Substitutions in a minibinder against a Flavobacterium oxidoreductase

The target is an NAD(P)H-dependent oxidoreductase from Flavobacterium sp.

Target sequence: MKNILIISSSVRIDRKSHNVAQYFERYLTENNIATTEILDLKDYGFPIFDSVFKSLKAPSLYVLAFRDKIIAADGIIIVTPEYNGSIPSSLKNVIDLFNDEWFQKPIAFSTVSAGDFGGSQALTHLQFIFWKLHALTYTTNFPVAKVQDKFNDTGIPANKKQMDALAKPYIEGFIECIESSVAKQLA

Starting binder sequence: KTKKERRKESIALLRAFIKNINAADAKLKKYMADYAQAVKERVEELENSGDDDADEMIAEVLAQYKEETAFANRQLQKDADRKKAHRATIKELQ

Computed backbone of the complex, before any changes:
Amino acid sequence: MKNILIISSSVRIDRKSHNVAQYFERYLTENNIATTEILDLKDYGFPIFDSVFKSLKAPSLYVLAFRDKIIAADGIIIVTPEYNGSIPSSLKNVIDLFNDEWFQKPIAFSTVSAGDFGGSQALTHLQFIFWKLHALTYTTNFPVAKVQDKFNDTGIPANKKQMDALAKPYIEGFIECIESSVAKQLA
Amino acid sequence: KTKKERRKESIALLRAFIKNINAADAKLKKYMADYAQAVKERVEELENSGDDDADEMIAEVLAQYKEETAFANRQLQKDADRKKAHRATIKELQ
Repeated sequence: MKNILIISSSVRIDRKSHNVAQYFERYLTENNIATTEILDLKDYGFPIFDSVFKSLKAPSLYVLAFRDKIIAADGIIIVTPEYNGSIPSSLKNVIDLFNDEWFQKPIAFSTVSAGDFGGSQALTHLQFIFWKLHALTYTTNFPVAKVQDKFNDTGIPANKKQMDALAKPYIEGFIECIESSVAKQLA
Repeated sequence: KTKKERRKESIALLRAFIKNINAADAKLKKYMADYAQAVKERVEELENSGDDDADEMIAEVLAQYKEETAFANRQLQKDADRKKAHRATIKELQ
């Protein structure tokens, strides 16, 4: 049984990209594809001020818990809005906490926008970042333009049949990417 | 696939969810115990230091401990709720 981690990248109160993460969790579960979990960066809130860590030198429970989930994942779907032509600072912060944990990790992207473009600039930045980290990036994106019209507050799509038809080839291709990485390692 | 075969697959998936949650919770509880020990040792070090700032540093360590413990307890509660829901669904499918 494959284990697919879903990173929900926004920490904003009014975020809509989280609803796309909820959709993927439900899709994977309902279709018996993989065990999964949403890692919601809003829940993993790291301390704002670095001075708190200087008083105690023990590793943060946030970091240890998140690291173990990255290591255990067979693949990761990063769901992110596009903020100012790039990814959220919360997502970049988490990416920068780790290094070798990303090496050869199968990673897929779903970029989200309120507007028409579906986060195309954020995708370009993610592709470069994870190329530099030597991750195994899945080349097919899942863009979600006008996200406020596509999902309700619990990630139920306005048109489930249409959304599932878009998700099916994306998820199947990502599973093939994951399986191909395992076959290469065993060969 | 038959309805019966899909039901068997769903139960197997939900049991795998529970197994993964239990493994993650066990690791988190170990990290919590190690963290609590580190806090105890740091507070004792500061109490014995003679540093004029020791009381303020102890307050910072304890505030950090409170925040870290709140995170861990939220995750353990979320995990407990997820396992309860999965077990209920397994019972319905059986």

All structures and binding effects described here are computed predictions, not measurements.

Problem: Q64, on the binder's second helix, rests against target V52 and F53. What does Q64M do?

Solution: Predicted affinity falls sharply. The variant has no reliable pose, so its contacts cannot explain why methionine fails beside these nonpolar residues. The starting design remains the running best.

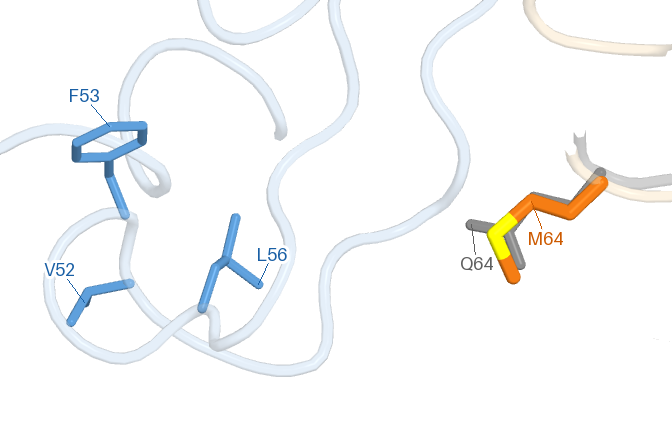
Q64M near target V52, F53 and L56, with the old side chain gray, the new one orange and target residues blue. In every panel, a dashed line is a polar contact in that particular model; the text goes by what most predictions agree on, which may be fewer bonds.

Problem: How does Q64Y fare, placing a ring where the binder's glutamine meets target V52 and F53?

Solution: It too comes out far behind in the prediction and is dropped. Tyrosine could in principle pack against this pair, but in this sequence the model finds no dependable placement for the binder.

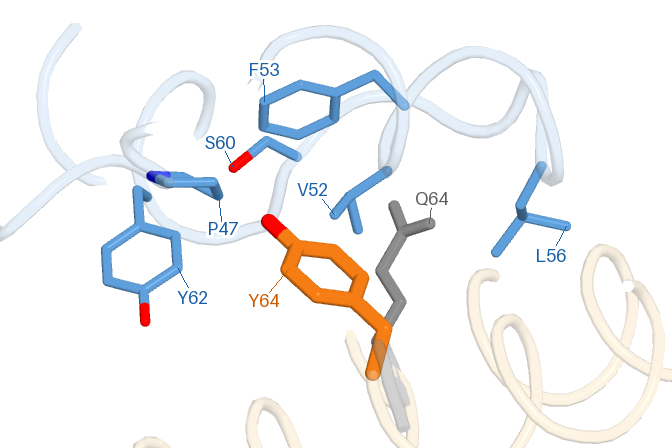
Q64Y laid onto the earlier design's pose, with target V52, F53, L56 and Y62.

Problem: Y31, on the binder's first helix, lies against target L64 and D68 and hydrogen bonds to the latter. What follows from Y31H?

Solution: The substitution is predicted to improve binding, and this variant becomes the running best. H31 keeps the L64 contact and the hydrogen bond, while binder K27 now reaches target D68 and binder A16 meets target M1. The smaller ring may let the helix settle more comfortably while still offering the carboxylate a partner.

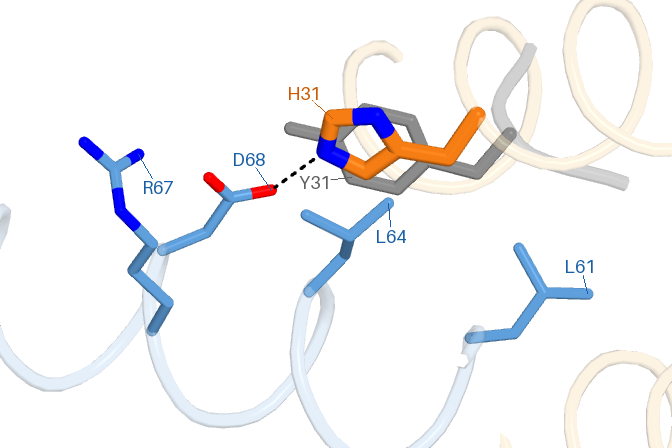
Y31H with target L61, L64, R67 and D68.

Problem: Binder F17, in the first helix, covers T35 and T36 on a target strand. What is the effect of F17M?

Solution: Predicted binding is essentially unchanged, so F17 stays. Methionine touches both threonines and adds target T29, but binder L13 loses target N32 and binder A16 loses target M1. These changes may offset each other, and the ring appears dispensable.

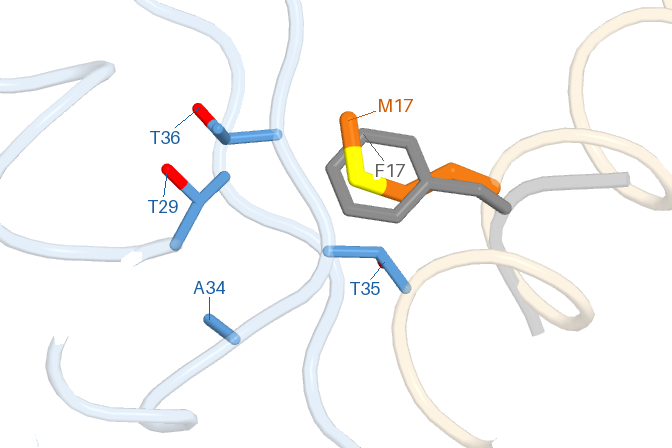
F17M with target T29, A34, T35 and T36.

Problem: Binder Y35, also in the first helix, sits against target L56, A58 and L61. What happens with Y35F?

Solution: The variant comes out level in the prediction and is not kept. Phenylalanine holds both leucines but gives up A58. Binder R42 leaves target L56 and lies near the like charge of target K57. The ring, rather than its hydroxyl, probably does the useful work.

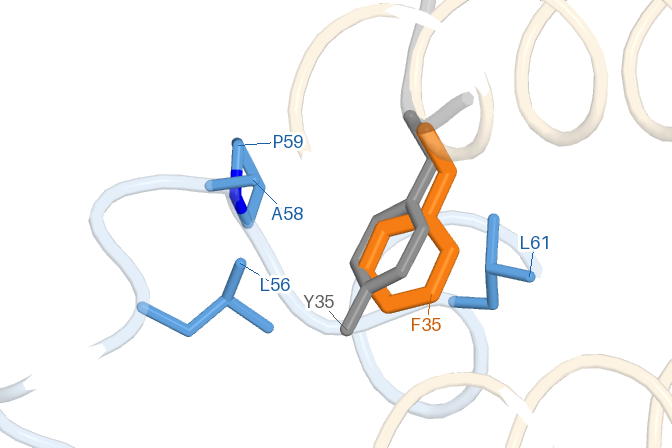
Y35F with target L56, A58, P59 and L61.

Problem: Binder E9 touches target N32. Binder E68, on the second helix, lies along target S60, L61 and Y62, hydrogen bonding to S60 and the L61 backbone. How does E9Y/E68W fare?

Solution: The pair is computed to be strongly unfavorable and is discarded. No trustworthy pose emerges. Tryptophan cannot accept hydrogen bonds as glutamate does, which is a plausible cause, though E9Y may share responsibility.

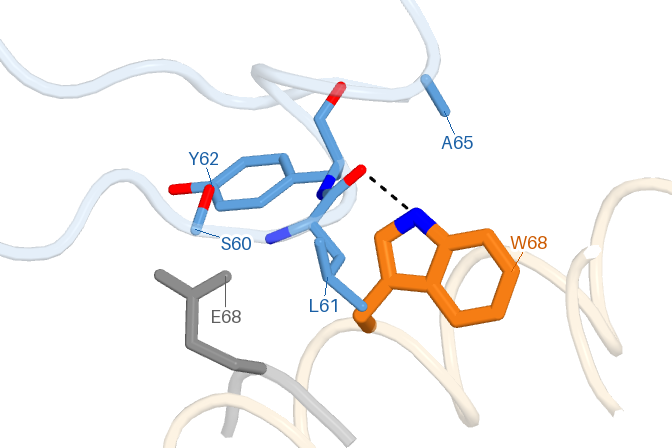
E68W with target S60, L61, Y62 and A65.

Problem: In the running best, H31 contacts target L64 and hydrogen bonds to target D68, while Q64 only grazes target L56. What does H31Y/Q64F do?

Solution: It is predicted to weaken binding greatly, and H31 and Q64 stay. The pose is again uncertain. Undoing Y31H probably costs something, but the result also echoes the earlier substitutions at binder position 64, both made with Y31 present.

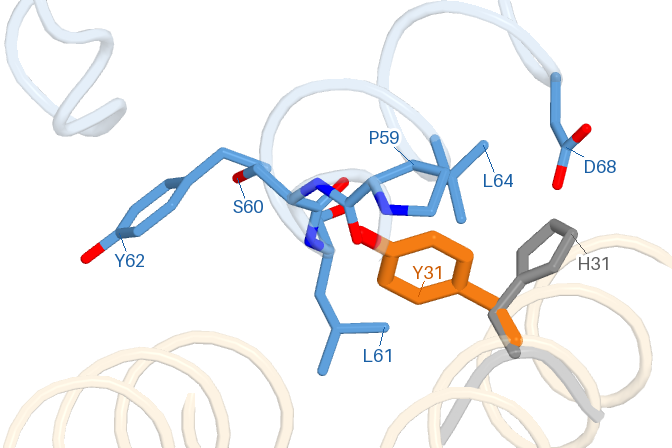
H31Y laid onto the earlier design's pose, with target L61, Y62, L64 and D68.

Problem: Binder F17 rests on target T35 and T36, and binder Y35 on target L56, A58 and L61. What comes of F17Q/Y35F?

Solution: Predicted affinity holds about steady, and neither substitution is retained. Q17 touches T35 and hydrogen bonds to the T36 backbone, which binder R82 now does too. F35 keeps the leucines, while binder L13 loses target T29, A34 and T35. New polar contacts may make up for lost packing.

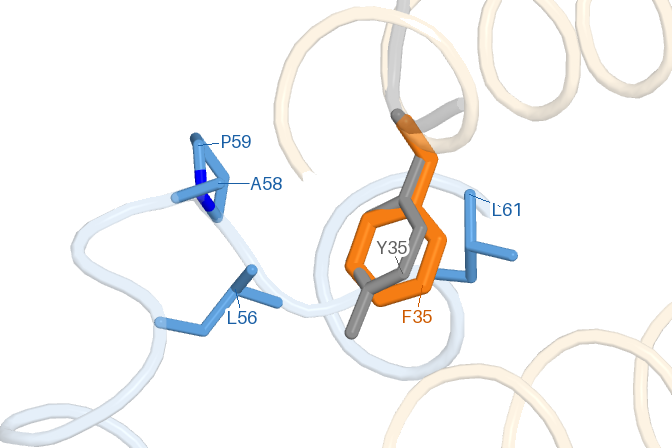
Y35F with target L56, A58, P59 and L61.

Problem: F71, on the binder's second helix, nestles among target Y44, L61, Y62 and A65. What is the effect of F71L?

Solution: It is predicted to impair binding, so F71 stays. Leucine reaches only Y62, and binder E67 loses its hydrogen bond to that residue, although binder M32 gains contact with target L61. This aromatic, greasy patch seems to need a broader side chain than leucine.

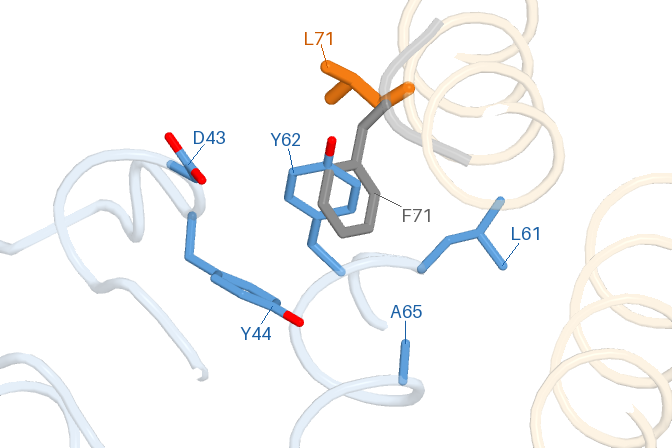
F71L with target Y44, L61, Y62 and A65.

Problem: Binder E68 hydrogen bonds to target S60 and the L61 backbone, and binder F71 spans target Y44, L61, Y62 and A65. How does E68D/F71Y compare?

Solution: Predicted affinity drops steeply, and the variant is set aside. D68 scarcely reaches the target, and Y71 keeps its neighbors except A65. Binder Y35 loses target L56 and A58, and binder R42 also loses L56. Aspartate is probably too short for the hydrogen bonds, but the added hydroxyl at 71 could also contribute.

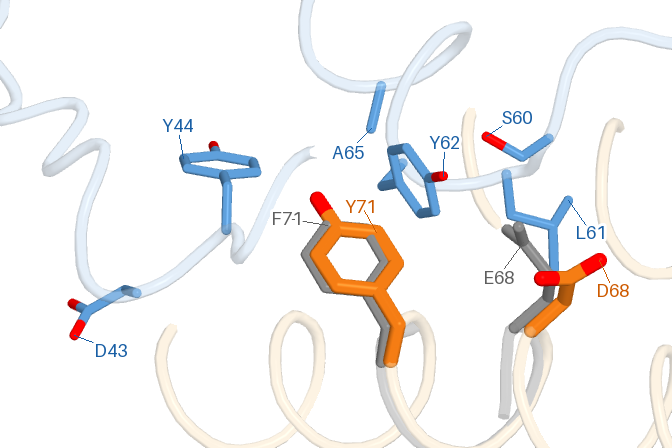
E68D/F71Y with target Y44, S60, L61, Y62 and A65.

Problem: L13, on the binder's first helix, contacts target M1, T29, N32, A34 and T35, while binder E68 hydrogen bonds at target S60 and L61. What does L13M/E68I do?

Solution: This pair comes out far behind in the prediction and is not adopted. The binder shifts, M13 retains only M1 and N32, and I68 touches L61 and Y62 without hydrogen bonding. Binder N20 also loses its bond to target T35. Both sites lose contacts, so either substitution could be responsible.

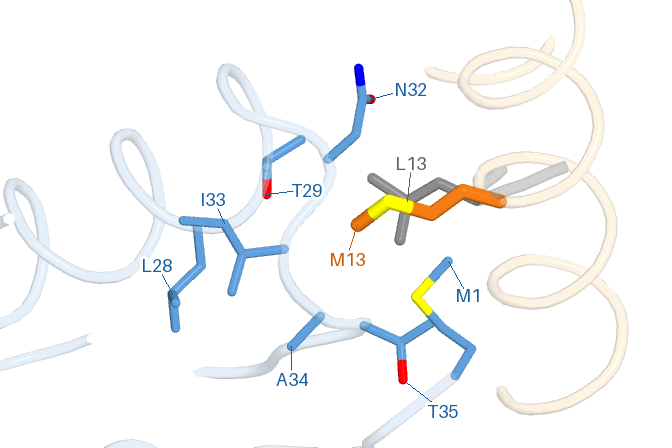
L13M with target M1, T29, N32, A34 and T35.

Problem: Binder R6 brushes target E30 and N32, and binder F71 lies among target Y44, L61, Y62 and A65. What follows from R6K/F71L?

Solution: The combination is computed to be unfavorable, leaving the running best as it is. K6 only skims N32. L71 again keeps just Y62, with which binder E67 and E68 lose contact. Since F71L alone also falls behind, it is the likely cause, and R6K offers no rescue.

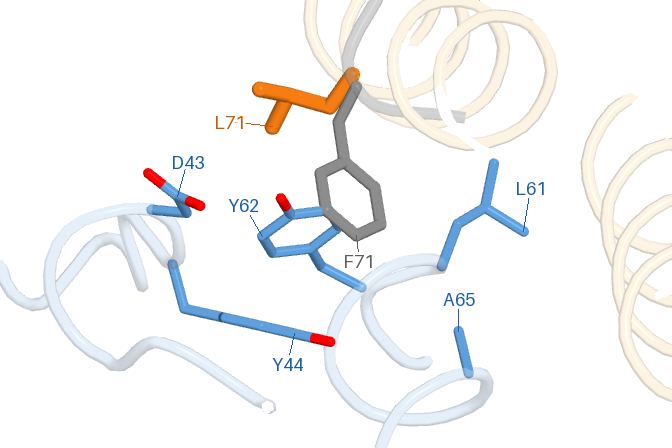
F71L with target Y44, L61, Y62 and A65.

Problem: Q75, on the binder's second helix, makes only glancing contact with target Y44 and K69. What happens with Q75V?

Solution: The prediction hardly moves, and Q75 stays. Valine has no lasting target contact, though binder R42 now rests on target S55. Position 75 seems too peripheral for this change to matter.

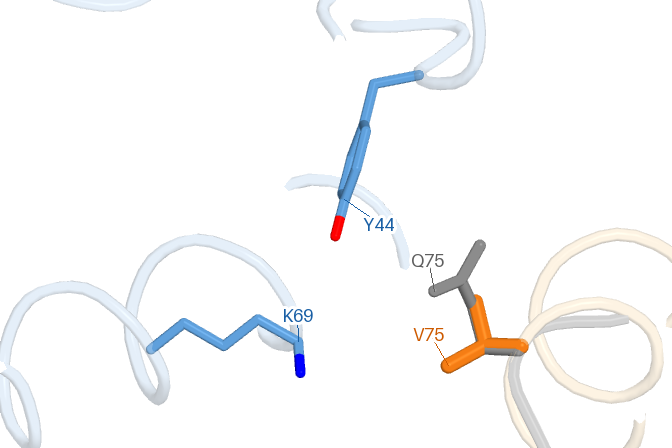
Q75V with target Y44 and K69.

Problem: Binder L14, in the first helix, has no steady partner on the target, and binder Q64 grazes target L56. How does L14H/Q64Y fare?

Solution: Predicted affinity rises, and both substitutions join H31 in the new running best. Y64 packs against target V52 and F53, while H14 lightly touches target T29. Binder Y35 trades target A58 for F53, binder R42 meets target S55, and the hydrogen bond to target N32 passes from binder S10 to the binder R6 backbone.

An aromatic cluster around target F53 may be helping. Yet Q64Y alone fared very poorly in the starting design, so any benefit appears to depend on H31, H14 or both, and neither new substitution can take sole credit.

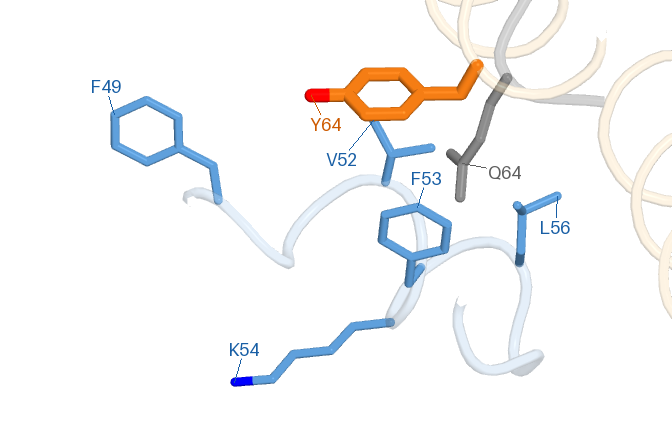
Q64Y with target F49, V52, F53 and L56.

Problem: In this running best, binder F71 still sits among target Y44, L61, Y62 and A65. What does F71E do?

Solution: It is predicted to weaken binding severely and is rejected. E71 makes no steady target contact, binder Y35 and Y64 both lose target F53, and the R6 backbone bond disappears. A carboxylate probably cannot pay the cost of shedding water against this largely nonpolar patch.

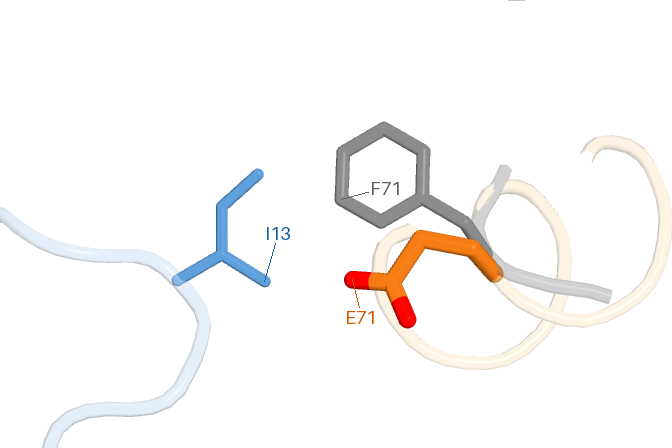
F71E with the earlier binder laid onto the new pose, showing target I13.

The best design overall carries L14H/Y31H/Q64Y. It comes out far ahead of the starting design in the prediction, with a confidently modelled interface.

Final binder sequence: KTKKERRKESIALHRAFIKNINAADAKLKKHMADYAQAVKERVEELENSGDDDADEMIAEVLAYYKEETAFANRQLQKDADRKKAHRATIKELQ

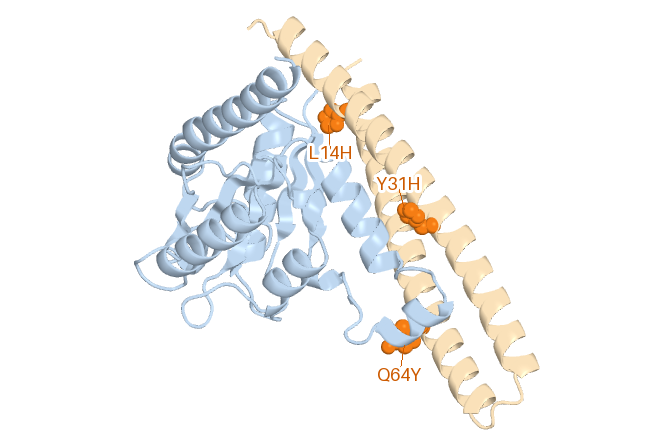
The final complex, with the target pale blue, the binder pale orange and side chains that differ from the start as orange spheres.

The predictions favor phenylalanine at binder position 71, spanning target Y44, L61, Y62 and A65, and disfavor leucine or glutamate there. They favor keeping binder E68, which can reach target S60 and the L61 backbone. Every variant replacing it falls far behind in predicted binding, although each carries another substitution too.

Histidine is preferred to tyrosine at binder position 31, beside target L64 and D68. Tyrosine at binder position 64 is favored against target V52 and F53 in the company of H14 and H31, whereas methionine and aromatics there are disfavored in the variants with Y31 and L14.

At binder position 35, either tyrosine or phenylalanine serves against target L56 and L61, while positions 17 and 75 tolerate the substitutions tried. Binder L13's broad contact around target T29 to T35 and the salt bridge from binder R82 to target E37 also appear in the final model, though neither is tested on its own.